# A helical minibinder against a Rotaria integrase domain protein

The target is an integrase catalytic domain-containing protein from Rotaria: MQLHIISQPWHTIGIDIMGAFPPTARQKHFLLVIADYFTRWVELFALRQTTATHIANILIDEIICRYGVPLHILSDNGLQFIAHLFNEICANLGINRKFTANYHPQTNMSERVNWTLKAQIAIYAERRPGLWDKKLQKLAFSIRTSVNDTTGETPAYLNLGHDPVIPLNLIIHQPLPDSTSNTPEY

The starting binder has 70 residues: SDEEARFKSEVSQAAGPFGMLLVRRLKERGDKHAEERVANFFDSVAKKYDLEDNEEFKATRQRVMDAAAQ

Backbone model:
């Protein structure tokens, strides 16, 4: 028994912070990445500062309220206490937590997402350093609708059960809003 | 150390939003032991991170306990 199965969407999530990047006009310096290990779905948040309170509020309001309470939160050393605080909440709510699978990722999904995002933001920031924070949802959409090499499916298909209709402004006939004729890579 | 004090401050600050989430969920279900469960949350965090005498943590705990008592 050495096969490890990621059992369901939104049971295991990763959190990580990237940066500092060249600041935007809104003084955003950092990127918070929250990713589901099963679907590879990403949620991206531009941050001015990386205070623990702000990160906790984002996790609660933007992730837990949307996708439910995960069984595991994986993070680097700087954010491991967030996972522990979360586990204490679950214990005091009486949420039963079964160990349903041994999870041993062959590739650190957080690192792979971060490298791709960092490269995309760095390319964009060289061309538009004041505005990369305005493009995060389009970048996230691009990642969600691209086939992930590890899963062989799009994150959107795995998370939603279908691929979403792509907005017309992302079709090859139209440039991105406020772009200099560049389009994000899918 | 400065790193330890900074870390304890980060834990203390994050315990606020998580404590408030616990309060909201317990009140939504009409839990009659809400104050006890919120106290258990803070007790566990305090023991894990050595925060029993930390003034910032105690202030955070008090704010959340006040909300639980409403």

The site is largely helical and nonpolar. One target stretch supplies Ala52, Thr53, Ala56, Asn57, Leu59 and Ile60; another runs from Phe81 to Leu93 and includes the polar His84, Glu88 and Asn92. The binder covers them with two helices, the first carrying Phe7 to Arg29 and the second Phe41 to Tyr49. Throughout, residues numbered below 50 are the binder's, and those above 50 are the target's.

All structures and binding effects come from computer modelling, not from measurement. Each step alters the incumbent, the best design so far, and is compared with it.

1. Phe18→Leu/Arg29→Gln/Ser44→Asn. Phe18 sits among target Ala56, Leu59, Ile82, Leu85, Phe86 and Ile89. Arg29 lies against Leu93 and hydrogen-bonds to its backbone, while Ser44 bonds to Glu88. Predicted binding is reduced. Leu18 reaches Ile60 but loses Leu59 and Ile82, and the shorter Gln29 only grazes Leu93. Asn44 keeps the Glu88 bond, and binder Asn40 gains one to Asn92. Losing the arginine's hold may matter, but the three effects cannot be separated.

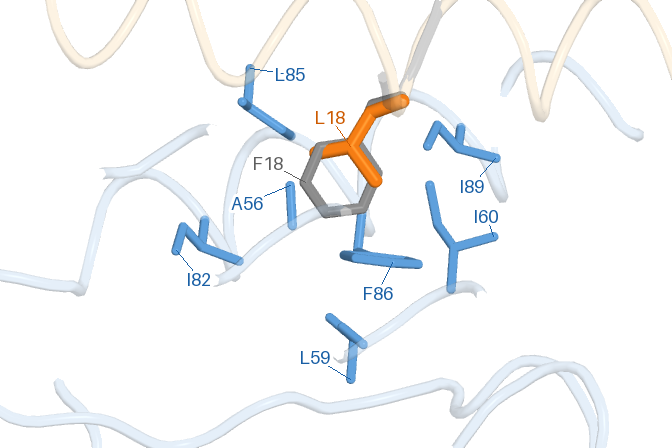
Phe18→Leu, with the old side chain in gray, the new in orange, and target residues including Leu59, Ile60 and Ile82 in blue. The close-ups each come from a single predicted structure, whose polar contacts are dashed; the text follows the consensus of the predictions, so the two can differ.

2. Gln13→Lys/Phe18→Leu/Ser44→Asn. Gln13, in the first helix, has a backbone hydrogen bond with target Thr53; the other two start as before. The combination reduces predicted binding. Lys13 scarcely meets Thr53, Leu18 and Asn44 repeat their earlier contacts, Asn40 again bonds to Asn92, and binder Leu21 reaches Ile64. Arg29 is retained here, so suspicion shifts toward the two swaps shared with step 1.

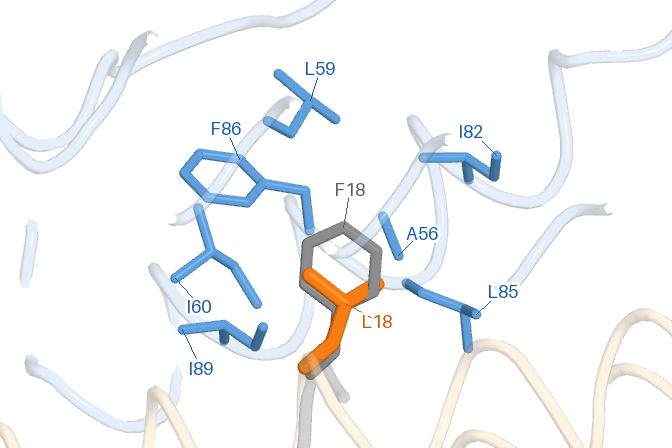
Phe18→Leu among target Ala56, Leu85, Phe86 and Ile89.

3. Leu26→Gln. Late in the first helix, Leu26 rests on target Leu93. Predicted binding is reduced. Gln26 gives up that contact for a hydrogen bond to the backbone of Asn92. An amide is costly to strip of water, and the new bond probably fails to repay that cost beside a nonpolar patch.

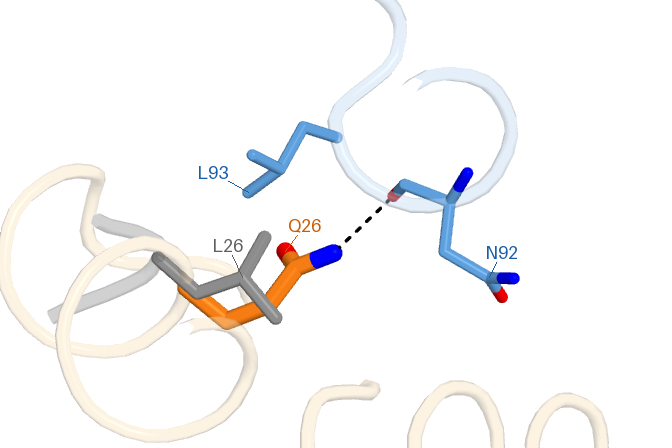
Leu26→Gln beside target Asn92 and Leu93.

4. Gln13→Lys. This time the residue bonded to Thr53 changes alone. Predicted binding is essentially unchanged. Lysine makes only glancing contact with Thr53, and the Ser44 bond to Glu88 also disappears, suggesting that neither hydrogen bond is essential.

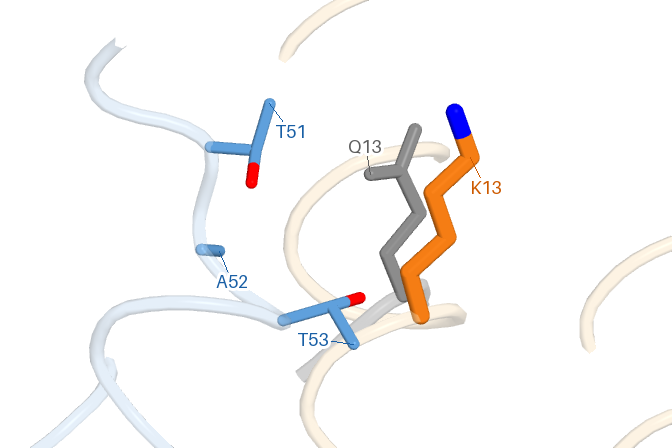
Gln13→Lys near target Thr51, Ala52 and Thr53.

5. Leu26→Phe. An aromatic ring replaces the leucine lying on target Leu93. The model predicts greatly reduced binding. Phe26 still touches Leu93, but binder Phe41, in the second helix, loses Leu85. The rigid ring may be too bulky here and disturb how the two helices sit.

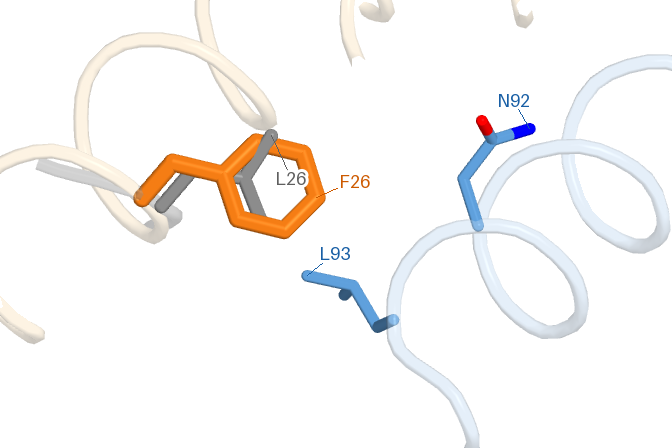
Leu26→Phe next to target Asn92 and Leu93.

6. Ala14→Pro/Pro17→Arg/Leu21→Gly. Along one face of the first helix, these residues touch target Ala52, Ala56 with Asn57, and Ile60, respectively. Predicted binding is sharply reduced, and the model finds no reliable placement for the binder. Proline and glycine both tend to destabilize helices, and glycine leaves nothing to cover Ile60, though no single swap can be blamed.

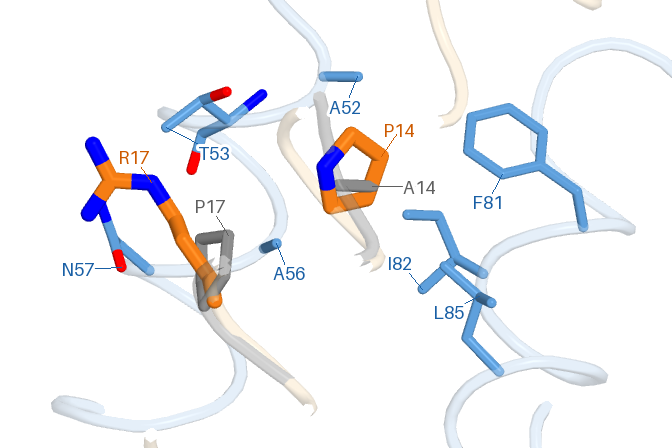
Ala14→Pro and Pro17→Arg, overlaid on the incumbent's pose near target Ala52, Ala56 and Asn57.

7. Phe7→Leu/Gln13→Trp/Ala15→Trp. Phe7 leans on target Phe81, Gln13 bonds with Thr53, and Ala15 just brushes Leu85. A large reduction in predicted binding follows, with the docking too uncertain to read contacts from. Tryptophan may not fit where alanine sat, and Phe81 may miss its aromatic partner.

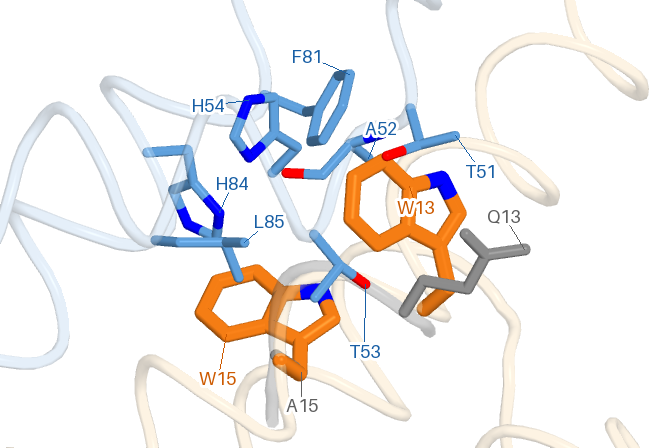
Gln13→Trp and Ala15→Trp, superimposed on the incumbent's pose near target Thr53, Phe81 and Leu85.

8. Ser44→Glu. In the second helix, the serine hydrogen-bonds to target Glu88. Predicted binding holds about level. Glu44 puts one negative charge near another, while binder Asn40 picks up a bond to Asn92. Water may screen the repulsion, or the new bond may offset it.

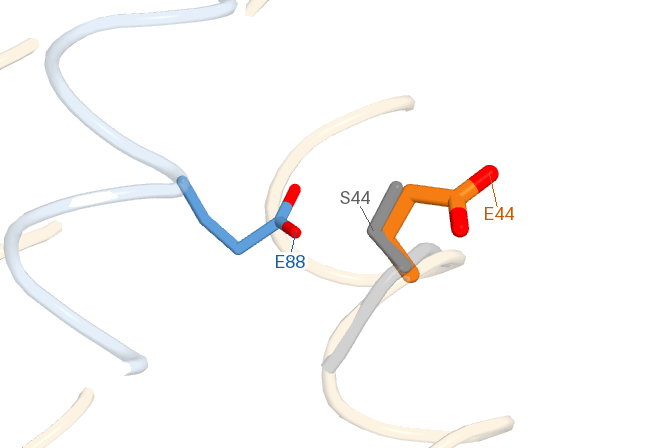
Ser44→Glu opposite target Glu88.

9. Phe18→Leu. The ring in the nonpolar pocket between the two target stretches is now the only residue replaced. There is no appreciable change in predicted binding. Leu18 touches Ile60, Leu85 and Ile89, so a smaller nonpolar group seems sufficient. The losses in steps 1 and 2 therefore point to Asn44, the other partners or the combinations, rather than to this leucine alone.

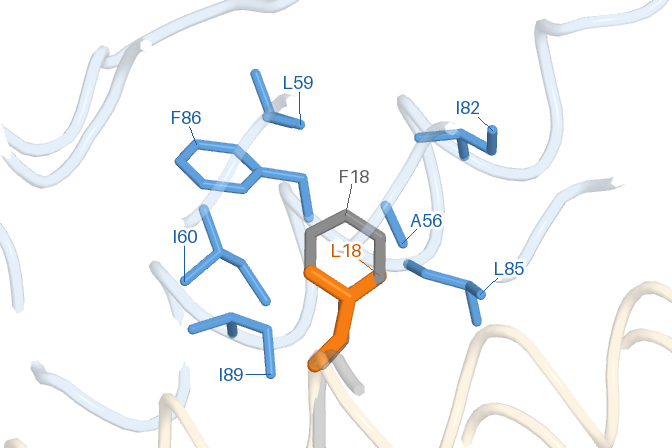
Phe18→Leu with target Ile60, Leu85, Ile89 and neighboring residues.

10. Arg25→Leu. Late in the first helix, the arginine lies against target Leu93. Predicted binding is improved, and this design becomes the incumbent. Leu25 has the same partner, so the gain probably reflects better-matched chemistry: leucine covers a nonpolar surface without bringing a charge that needs water, and it suits a helix well.

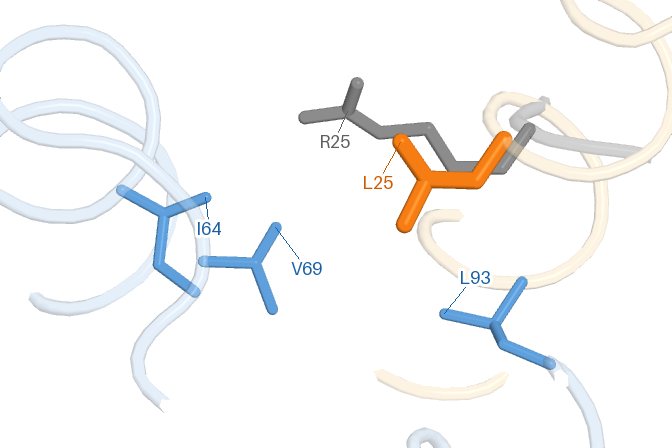
Arg25→Leu near target Ile64, Val69 and Leu93.

11. Leu22→Phe/Leu25→Ala/Lys48→Asp. Leu22 touches target Ile89, Asn92 and Leu93, Leu25 touches Leu93, and Lys48 lies along His84. Together the swaps reduce predicted binding. Phe22 and Ala25 keep the same partners, while Asp48 bonds to His84 but comes close to the like-charged Glu88. Binder Phe41 loses Leu85, and Tyr49 loses its hydrogen bond to His84. Crowding, thinner cover on Leu93 and repulsion could each contribute.

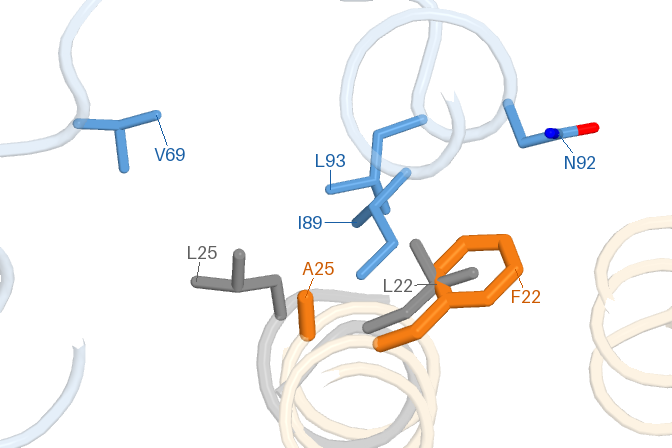
Leu22→Phe and Leu25→Ala beside target Ile89, Asn92 and Leu93.

12. Phe18→Leu. With Leu25 in place, Phe18 contacts target Ala56, Ile82, Leu85, Phe86 and Ile89. Predicted binding is again about the same. Leu18 loses Ile82 and Phe86 and gains Ile60, supporting the idea that the pocket does not require an aromatic ring. Phe18 stays.

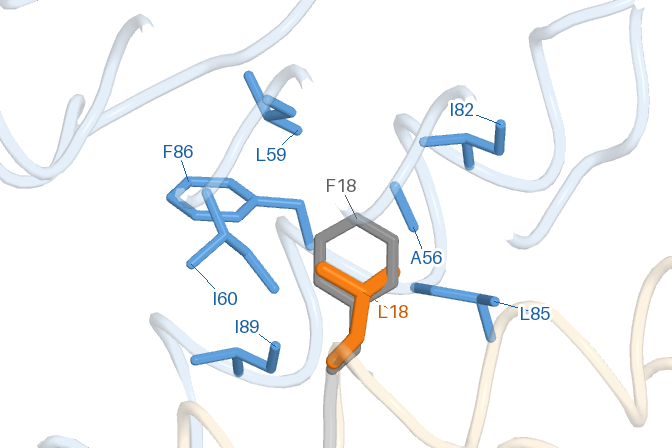
Phe18→Leu amid target Ala56, Ile60, Ile82 and Phe86.

13. Phe41→Tyr/Ser44→Ile/Val45→Lys. In the second helix, Phe41 spans target Leu85, Glu88 and Ile89, Ser44 bonds to Glu88, and Val45 meets Leu85. Predicted binding is heavily reduced, and no dependable complex emerges. Placing a hydroxyl and a charge against nonpolar Leu85 and Ile89 is a plausible cause, although none of these swaps is tested alone.

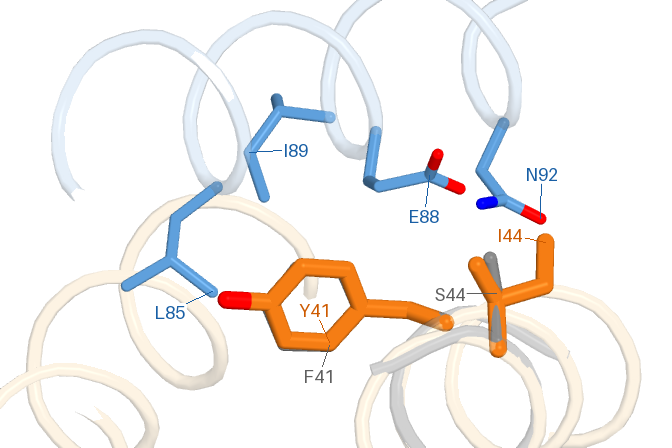
Phe41→Tyr and Ser44→Ile, laid over the incumbent's pose near target Leu85, Glu88 and Ile89.

14. Pro17→Val. The proline, within the first helix, contacts target Ala56 and Asn57. The swap leaves predicted binding much as it was. Val17 touches Thr53 and Ala56, and binder Gln13 trades its backbone bond with Thr53 for simple packing. One compact nonpolar residue apparently serves as well as the other.

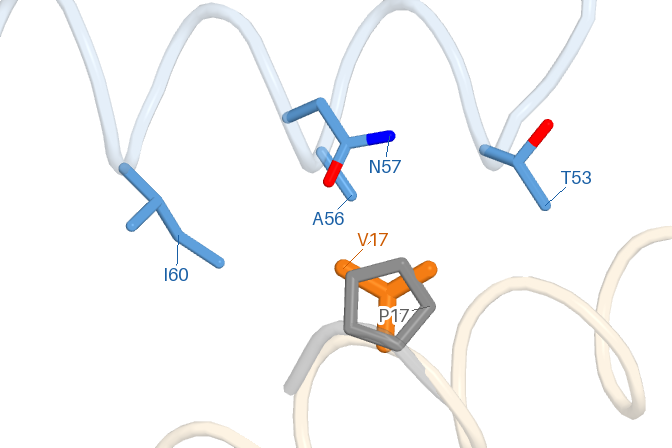
Pro17→Val facing target Thr53, Ala56 and Asn57.

15. Lys48→Tyr. The lysine, in the second helix, runs alongside target His84. Predicted binding is effectively unchanged. Tyrosine keeps that contact, so a positive charge seems unnecessary. The Gln13 bond with Thr53 and the Ser44 bond to Glu88 both lapse, again at no evident net cost.

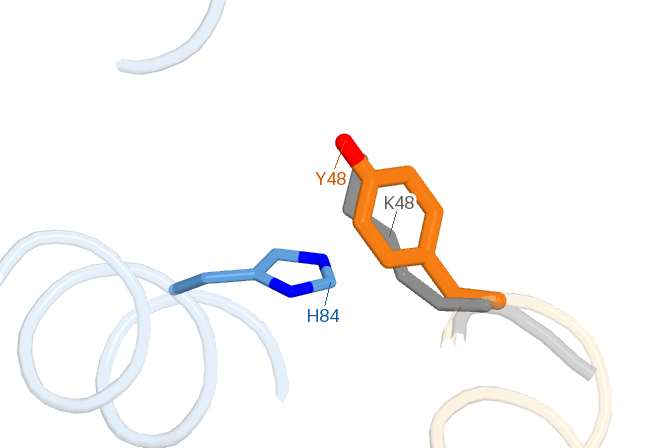
Lys48→Tyr alongside target His84.

16. Val45→Trp. The small, branched valine sits on target Leu85. Here predicted binding is drastically reduced, and the binder's position becomes uncertain. The large indole probably cannot fit in the space valine fills. Together with step 13, this suggests a need for a compact nonpolar residue.

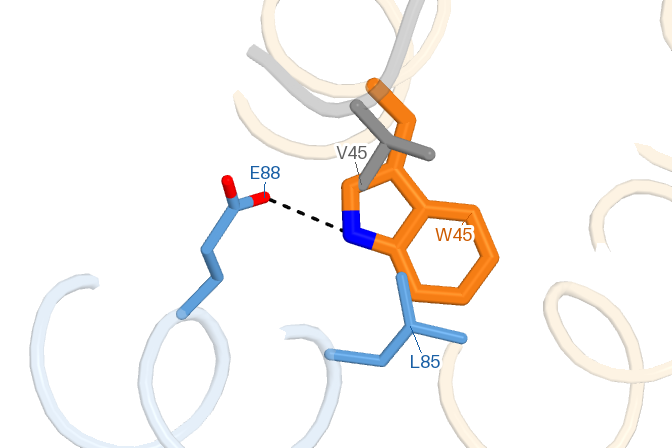
Val45→Trp, shown with target Leu85 and Glu88.

17. Arg24→Gln. This first-helix arginine only skims target Ile60 and Cys65. Predicted binding shows no real change. Gln24 makes no consistent target contact, as fits a peripheral position where either polar side chain can face water.

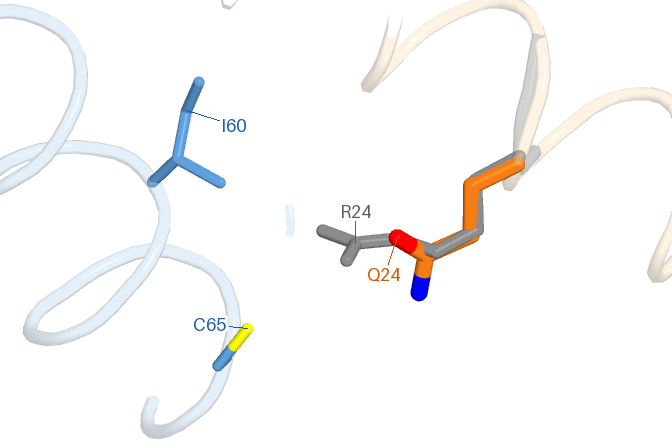
Arg24→Gln near target Ile60 and Cys65.

18. Gln13→Lys/Pro17→Val/Leu26→Ala. Gln13 bonds with target Thr53, Pro17 touches Ala56 and Asn57, and Leu26 rests on Leu93. Predicted binding is improved, and all three swaps are kept. Lys13 and Val17 both lie against Thr53, with Val17 also on Ala56. Ala26 hardly reaches Leu93, and binder Arg37 gains a hydrogen bond to the backbone of Asn92. With Leu25 covering Leu93, a smaller residue at 26 may let the helices settle closer. The first two swaps were neutral singly, but Ala26 is never tested alone, so the gain belongs to the combination.

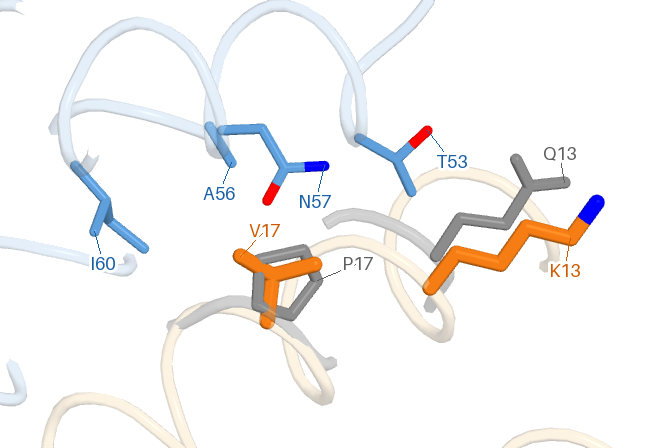
Gln13→Lys and Pro17→Val opposite target Thr53, Ala56, Asn57 and Ile60.

The best design carries Gln13→Lys/Pro17→Val/Arg25→Leu/Leu26→Ala. Its interface is modelled with confidence, and its predicted binding is greatly improved over the start.

Its sequence is: SDEEARFKSEVSKAAGVFGMLLVRLAKERGDKHAEERVANFFDSVAKKYDLEDNEEFKATRQRVMDAAAQ

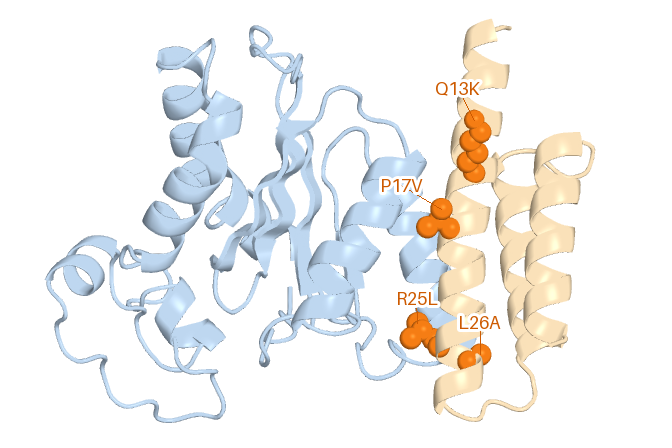
The whole final complex, with the target in pale blue, the binder in pale orange, and side chains that differ from the start as orange spheres.

For this target, the predictions favor a continuous nonpolar face across two helices. Binder position 18, Phe or Leu, fills the pocket by target Leu85 and Ile89, flanked by Phe41 and a compact Val45. Leu21 covers Ile60, Val or Pro at 17 meets Ala56, and Phe7, Val11 and Tyr49 surround Phe81. Around Leu93, the preferred arrangement is leucine at 22 and 25 with alanine at 26; leucine in place of arginine at 25 is the one gain traced to a single swap. Arg29 and Arg37 bond to the target backbone nearby, though their separate worth is untested.

Positions 13, 24, 44 and 48 each accept a substitution with little predicted effect. The predictions argue against bulky rings at 26 or 45 and glutamine at 26. Less certainly, since these come only in combinations, they disfavor asparagine at 44, new proline or glycine in the first helix, tryptophans at 13 and 15, and polar groups facing Leu85.